The target is methylmalonyl-CoA epimerase, mitochondrial.

Target sequence: MAAALVRLGARHVLRIRSSTSWLSRHHYSDSAWSLGRLNHVAIAVPDLTDAVKVYRDVFQAKVSEPQALPEHGVTVVFVELENTKLELLEPLGDNSPIGGYLKKKPGGGMHHVCLEVNNISEAMKTLQEKKVKVLDPEPKIGAHSKPVVFLHPKDCGGVLVELEEA

Starting binder sequence: RPPPSFDELRSRFSEAAEELIEEYEREEEEEEEDEEEESRAFDRAMRRIRRAAEELVEAAAEQLDPEQREEYRRRLIRWAFMRLLFFLV

A model of the two together, with the target as the first chain:
Amino acid sequence: MAAALVRLGARHVLRIRSSTSWLSRHHYSDSAWSLGRLNHVAIAVPDLTDAVKVYRDVFQAKVSEPQALPEHGVTVVFVELENTKLELLEPLGDNSPIGGYLKKKPGGGMHHVCLEVNNISEAMKTLQEKKVKVLDPEPKIGAHSKPVVFLHPKDCGGVLVELEEA
Amino acid sequence: RPPPSFDELRSRFSEAAEELIEEYEREEEEEEEDEEEESRAFDRAMRRIRRAAEELVEAAAEQLDPEQREEYRRRLIRWAFMRLLFFLV
């Protein structure tokens, strides 16, 4: 890992020319959409008070007051970073969407990452063409742009990805 | 009679949605290694959830205007969808 990264970032002219030519042809395109910022990382926690203590007191991060969202079944705290935020989610109420997750993972864990895109409709076309499974509560009700979609972890390296149009 | 609130409809929806989610969870546990069947099971669960939400809102249709019916239907579906998402991880 470290040795390979140093060699790739090294001052070798051959690496720069070879990597630029090859990568430009395989990975770069004149796309109708692009990724933007990492909007947030959502983290399920069994105890919001304990989690907040780590971020606020040890990391000295800026954290919000807890906000109860009963309609969503969670209490949330936002941890503000320079260029993104974390969403710490604690279950609220008997039908919290986090409850089942925490039964399987009592210590909590990262649930999803949210990536901004500049054009979610165009991103959706690429995802369908590349056969990335889109998790959408109501697919194809009019082929209209939607504010967010989720991508199945099986197609995203085991990570649940949310796309949100900026 | 006053129109039902979203919370009232969600309360009525919750039992049916929970049964559908539990069936999905059992299917996923049985097919853990089959990614294509997992994908199809998710789609089946969502179709059943959308139908249940539509039927509930339709049963309340005389008490809701068309914009409220569509809003509440979407919110019910999204509520259940978020529960399924937490199961995938």

All structures and outcomes here were computed, and none was measured in an experiment.

The first candidate gave the starting binder arginine in place of Pro3, valine in place of Met82 and arginine in place of Leu85. The predicted effect was negative. Leu85 had rested against the target's Leu135, Phe150 and Leu160; arginine lost the first of these and gained no charged partner, a possible cost. Val82 met the target's Pro97, while position 3 stayed clear of the interface. The starting design remained the template, the design on which further changes were made.

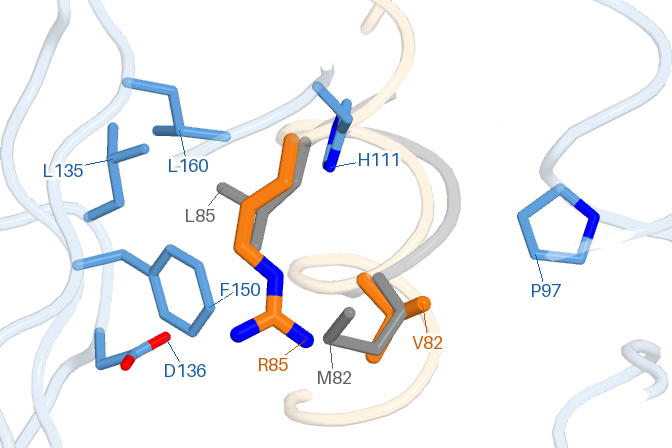
Arginine in place of Leu85 and valine in place of Met82 near the target's Pro97, Leu135 and Phe150, with old side chains gray, new ones orange and target residues blue. Only one of the repeated predictions is pictured each time, with dashes for its possible hydrogen bonds; the description keeps to bonds found in a majority of the models.

Leucine in place of Glu36, with phenylalanine in place of Met46, was expected to hurt. The ring lay against the target's Pro137 as methionine had, but the binder's Ile77 lost contact with that proline, perhaps crowded out. Leu36 gave up a faint contact with the target's Lys154.

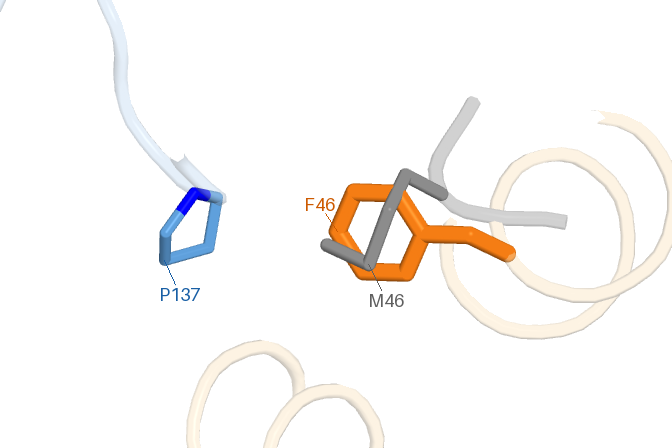
Phenylalanine in place of Met46, beside the target's Pro137.

Methionine in place of Glu28, glycine in place of Ser39 and arginine in place of Leu85 brought a large predicted loss. The binder could not be placed reliably, leaving no new contacts to interpret. Ser39 had grazed the target's Lys133 and Lys154, and glycine there may have weakened the second helix.

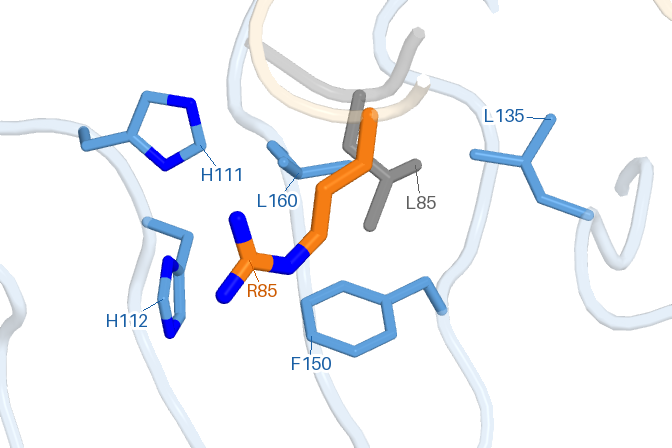
Arginine in place of Leu85, with the target's His111, Leu135, Phe150 and Leu160.

The next candidate carried tyrosine in place of Arg10, threonine in place of Glu36 and methionine in place of Phe81. It was predicted to be very damaging, and its placement was again uncertain. Of the replaced residues, only Phe81 had been well engaged, covering the target's Leu135, Asp136, Pro137 and Phe150, so losing its broad ring was a plausible cause.

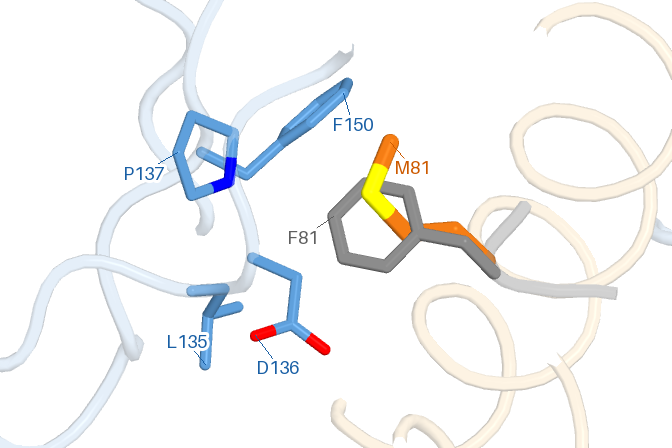
Methionine in place of Phe81, with the target's Leu135, Asp136, Pro137 and Phe150.

Arginine in place of Glu35 and asparagine in place of Arg78 gave a predicted gain. Arg35 kept glutamate's contact with the target's Lys154 and added a salt bridge to the neighboring Asp155, while the binder's Glu38 now paired with Lys154. Matching both charges probably helped, although Asn78, which only brushed the target's Pro137, could also have contributed. This candidate became the template.

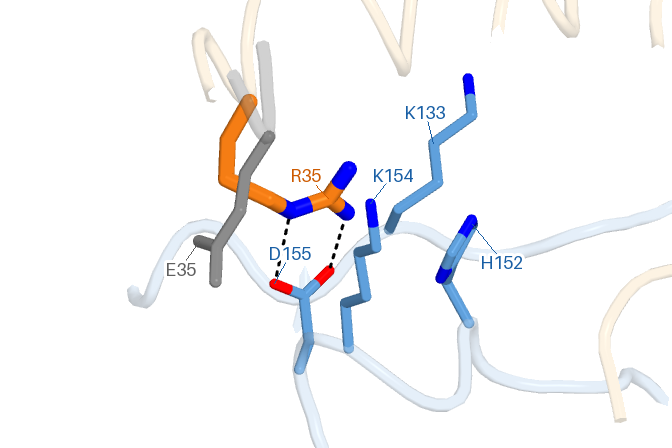
Arginine in place of Glu35 near the target's Lys154 and Asp155, with the old binder overlaid on the new pose.

With phenylalanine in place of Ile77 and leucine in place of Phe81, the predicted effect was strongly negative. Both original residues had lain against the target's Pro137. Phe77 now only grazed the target's Asp136, and Leu81 traded its whole patch for the target's Lys140. Both side chains were still hydrophobic, which suggested that shape mattered here.

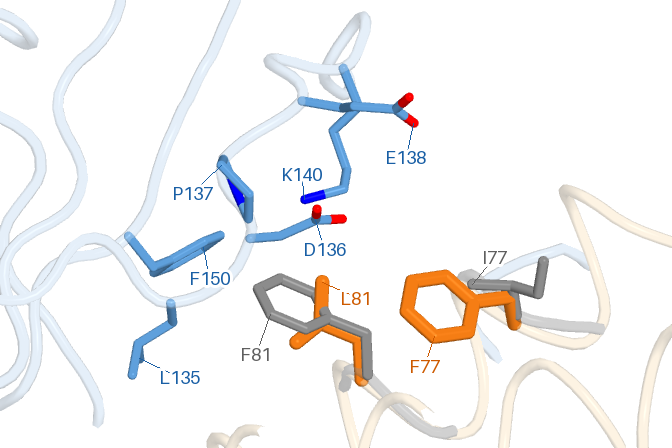
Phenylalanine in place of Ile77 and leucine in place of Phe81, near the target's Leu135, Pro137 and Lys140.

Threonine in place of Ser14, glutamate in place of Arg35 and lysine in place of Arg73 were together expected to hurt. Salt bridges to the target's Asp155 and Glu138 vanished with the two arginines, and the binder's Glu38 let go of the target's Lys154. These losses seemed the likely explanation, since Thr14 skimmed the target's Asn95 just as serine had.

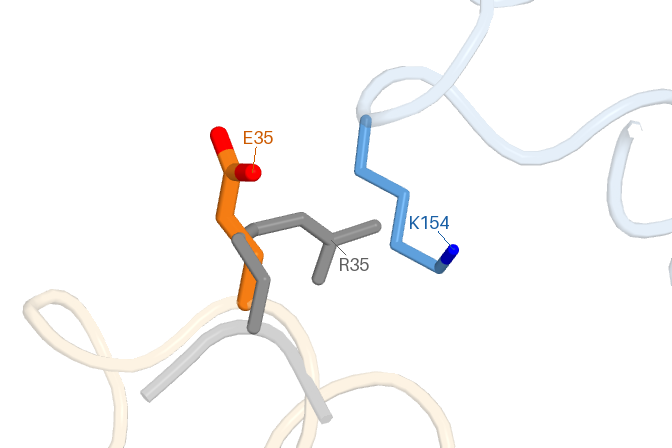
Glutamate in place of Arg35 beside the target's Lys154, with the old binder overlaid on the new pose.

A predicted loss followed from leucine in place of Phe81 and arginine in place of Leu85. Arg85 formed a salt bridge to the target's Asp136 and still touched Leu135 and Phe150, but gave up leucine's contacts with His111 and Leu160. Leu81 retained only Asp136 from the ring's patch. The new charge pair apparently did not make up for the lost packing.

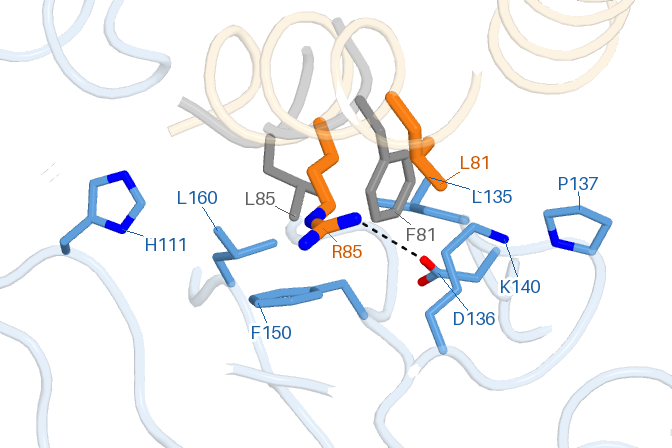
Leucine in place of Phe81 and arginine in place of Leu85, near the target's Leu135, Asp136 and Phe150.

Phenylalanine in place of Ile77, isoleucine in place of Met82 and arginine in place of Leu85 were predicted to be tolerated, with about no net change. Arg85 again paired with the target's Asp136, and Ile82 reached the target's His72 as well as Pro97. These gains may have offset Phe77's withdrawal from the target's Pro137 and Glu138. The template stayed as it was.

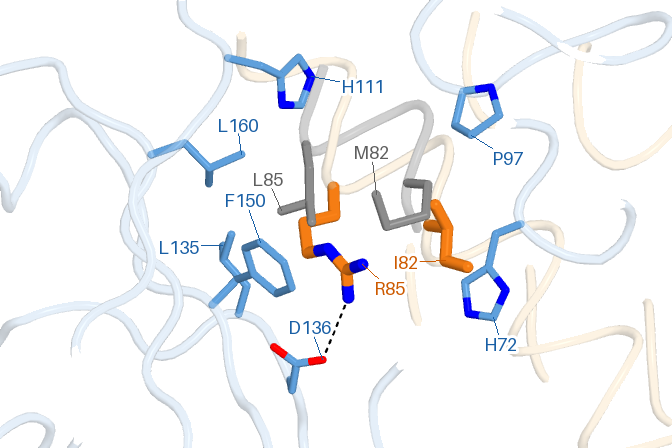
Isoleucine in place of Met82 and arginine in place of Leu85, near the target's His72, Pro97 and Asp136.

Another candidate had asparagine in place of Arg35, glutamine in place of Asp43 and isoleucine in place of Arg74, and was predicted to be damaging. Asn35 made only a hydrogen bond to the target's Asp155, and Gln43 lost aspartate's salt bridge to the target's Lys133. Removing two charge pairs probably outweighed Ile74's new contacts with the target's Glu138 and Ile141.

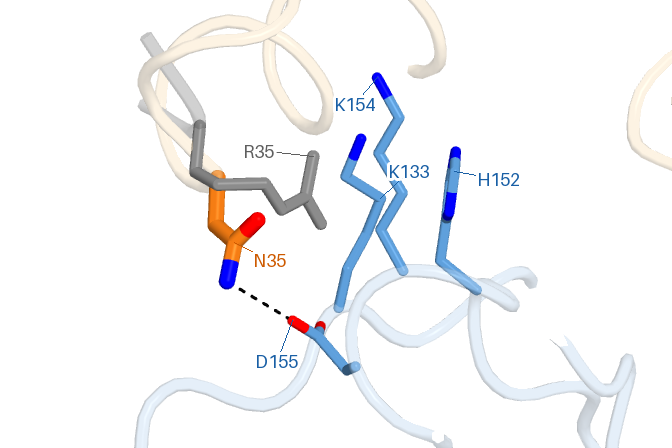
Asparagine in place of Arg35, with the target's Lys133, Lys154 and Asp155.

Glutamine in place of Arg50, serine in place of Phe81 and leucine in place of Phe86 produced a large predicted loss. The binder shifted, and Gln50 lacked arginine's hydrogen bond to the backbone of the target's Pro137. Leu86 preserved the contacts with the target's Ile98, Tyr101 and His111, whereas little Ser81 touched only the target's Leu135. Suspicion again fell on position 81, though it was never changed alone.

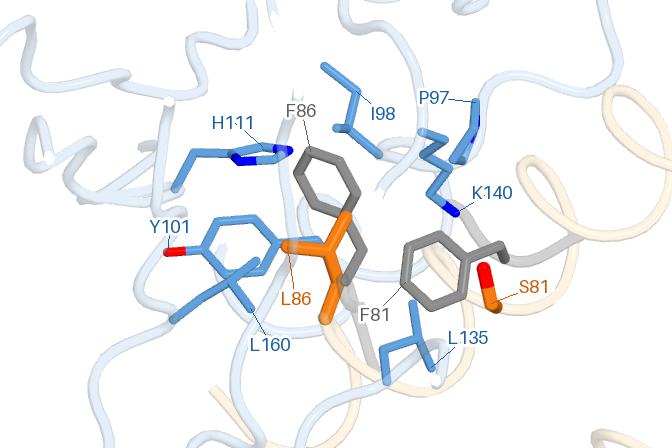
Serine in place of Phe81 and leucine in place of Phe86, near the target's Ile98, Tyr101, His111 and Leu135.

Tyrosine in place of Phe6, asparagine in place of Ser14 and arginine in place of Leu85 were predicted to be advantageous. The binder settled into a shifted position, where Asn14 hydrogen-bonded to the target's Asn95, which serine had only skimmed, and Tyr6 grazed the target's Glu71. Arg85 exchanged most of leucine's contacts for the salt bridge to the target's Asp136, keeping Phe150. The binder's Arg10 and Trp79 gained contacts at the target's Pro70 and His72, as several around Pro137 and Glu138 disappeared. Given arginine's mixed history at position 85, the benefit probably depended on the combination. This became the template.

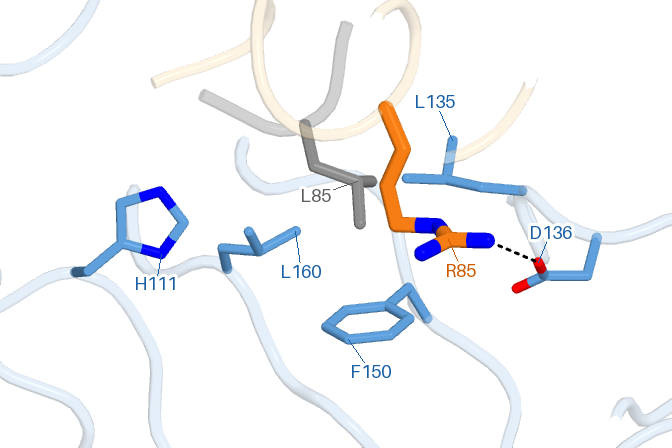
Arginine in place of Leu85, with the target's Leu135, Asp136 and Phe150.

For glycine in place of Glu33, glutamine in place of Met46 and isoleucine in place of Met82, the predicted effect was positive. Methionine 46 had become only loosely engaged, and glutamine's amide supplied a hydrogen bond to the backbone of the target's Leu135, a possible source of the gain. Ile82 kept the contacts with the target's His72 and Pro97, and loop position 33 remained outside the interface. All three changes passed into the template.

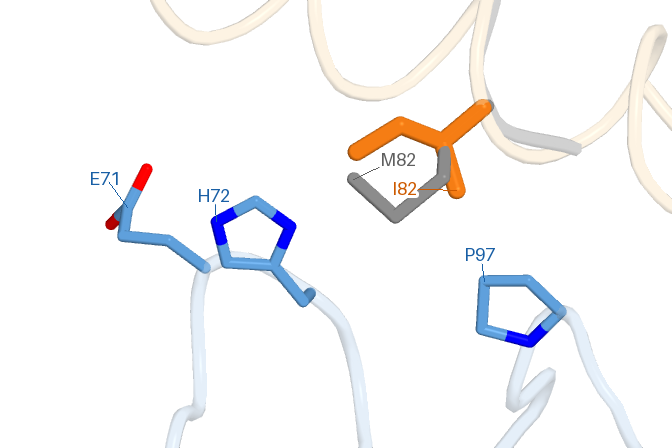
Isoleucine in place of Met82, beside the target's Glu71, His72 and Pro97.

Histidine in place of Glu28, glutamate in place of Ser39 and glutamine in place of Trp79 were expected to hurt badly. Tryptophan had spanned the target's Glu71, His72, Gly73, Asn95 and Pro97, of which glutamine kept only Glu71. His28 lost a salt bridge to the target's Lys154. Glu39 gave up serine's hydrogen bond to the target's Lys133 and put negative charge near the target's Asp155. Any of these could have contributed.

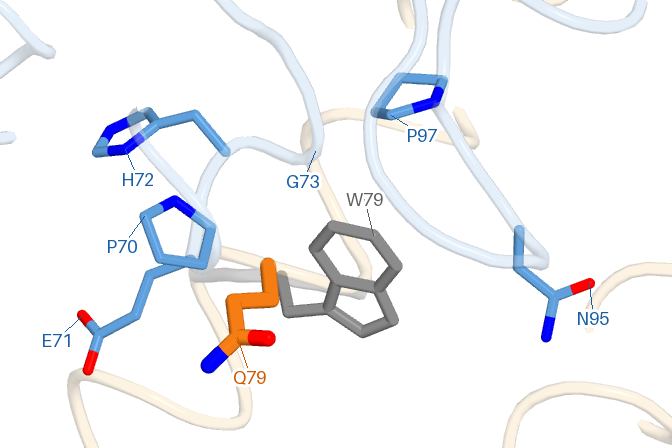
Glutamine in place of Trp79, near the target's Glu71, His72, Asn95 and Pro97.

A candidate with aspartate in place of Phe42, asparagine in place of Arg75 and valine in place of Ile77 showed a large predicted loss. Asp42 touched the target's Lys133 and left the hydrophobic Leu135 that the ring had covered. Asn75 dropped the salt bridge to the target's Glu71, and the binder's Arg85 lost its pairing too. Position 77 had no stable contact before or after, making the other changes likelier causes.

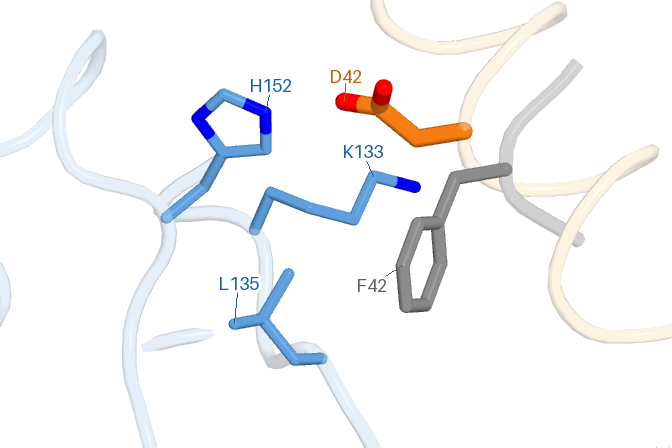
Aspartate in place of Phe42, with the target's Lys133, Leu135 and His152.

Methionine in place of Arg10 and leucine in place of Asn78 were predicted to be damaging. Methionine could not donate arginine's hydrogen bond to the backbone of the target's Pro70, and Leu78 only grazed the target's Glu71 and His72. The binder's Asn14 and Trp79 also lost contacts, suggesting that this side of the interface had loosened.

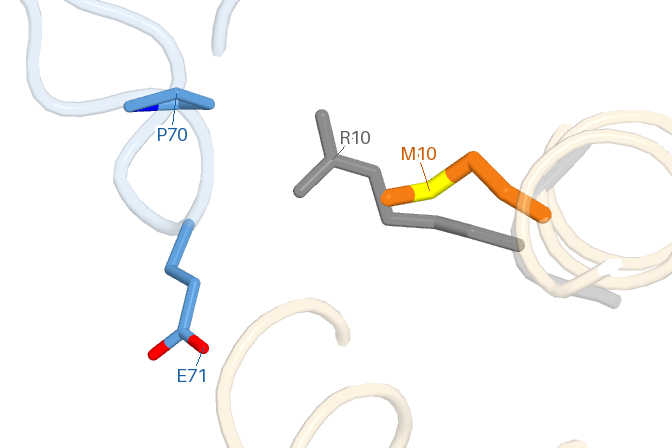
Methionine in place of Arg10, near the target's Pro70 and Glu71.

The best design was therefore the template carrying Tyr6, Asn14, Gly33, Arg35, Gln46, Asn78, Ile82 and Arg85. It was predicted to be far better than the start, with a confidently modelled interface.

Final binder sequence: RPPPSYDELRSRFNEAAEELIEEYEREEEEEEGDREEESRAFDRAQRRIRRAAEELVEAAAEQLDPEQREEYRRRLINWAFIRLRFFLV

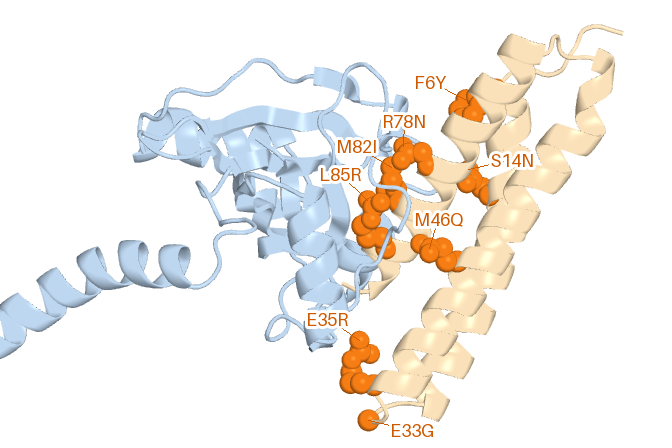
The final complex, with the target pale blue, the binder pale orange and side chains that differ from the start as orange spheres.

Against this target, the predictions favored large hydrophobic side chains at the center of the interface. The binder's Trp79 and Ile82 covered the target's His72 and Pro97, Phe42 and Leu88 met its Leu135, and Phe86 and Val89 lay against its His111 and Leu160. Phenylalanine also seemed worth keeping at binder position 81: every candidate replacing it fared worse, although it was not among the final design's main contacts.

Around that center, the predictions favored complementary charges: binder arginines at 35, 75 and 85 for the target's Asp155, Glu71 and Asp136, and acidic residues at 28, 38 and 43 for its Lys154 and Lys133. Hydrogen bonds from the binder's Arg10, Asn14, Ser39 and Gln46 completed the fit. They disfavored candidates that shrank the aromatic residues at 42, 79 or 81, removed several charge pairs, or placed an acid near the target's Asp155, although each of these lessons came from changes made in combination.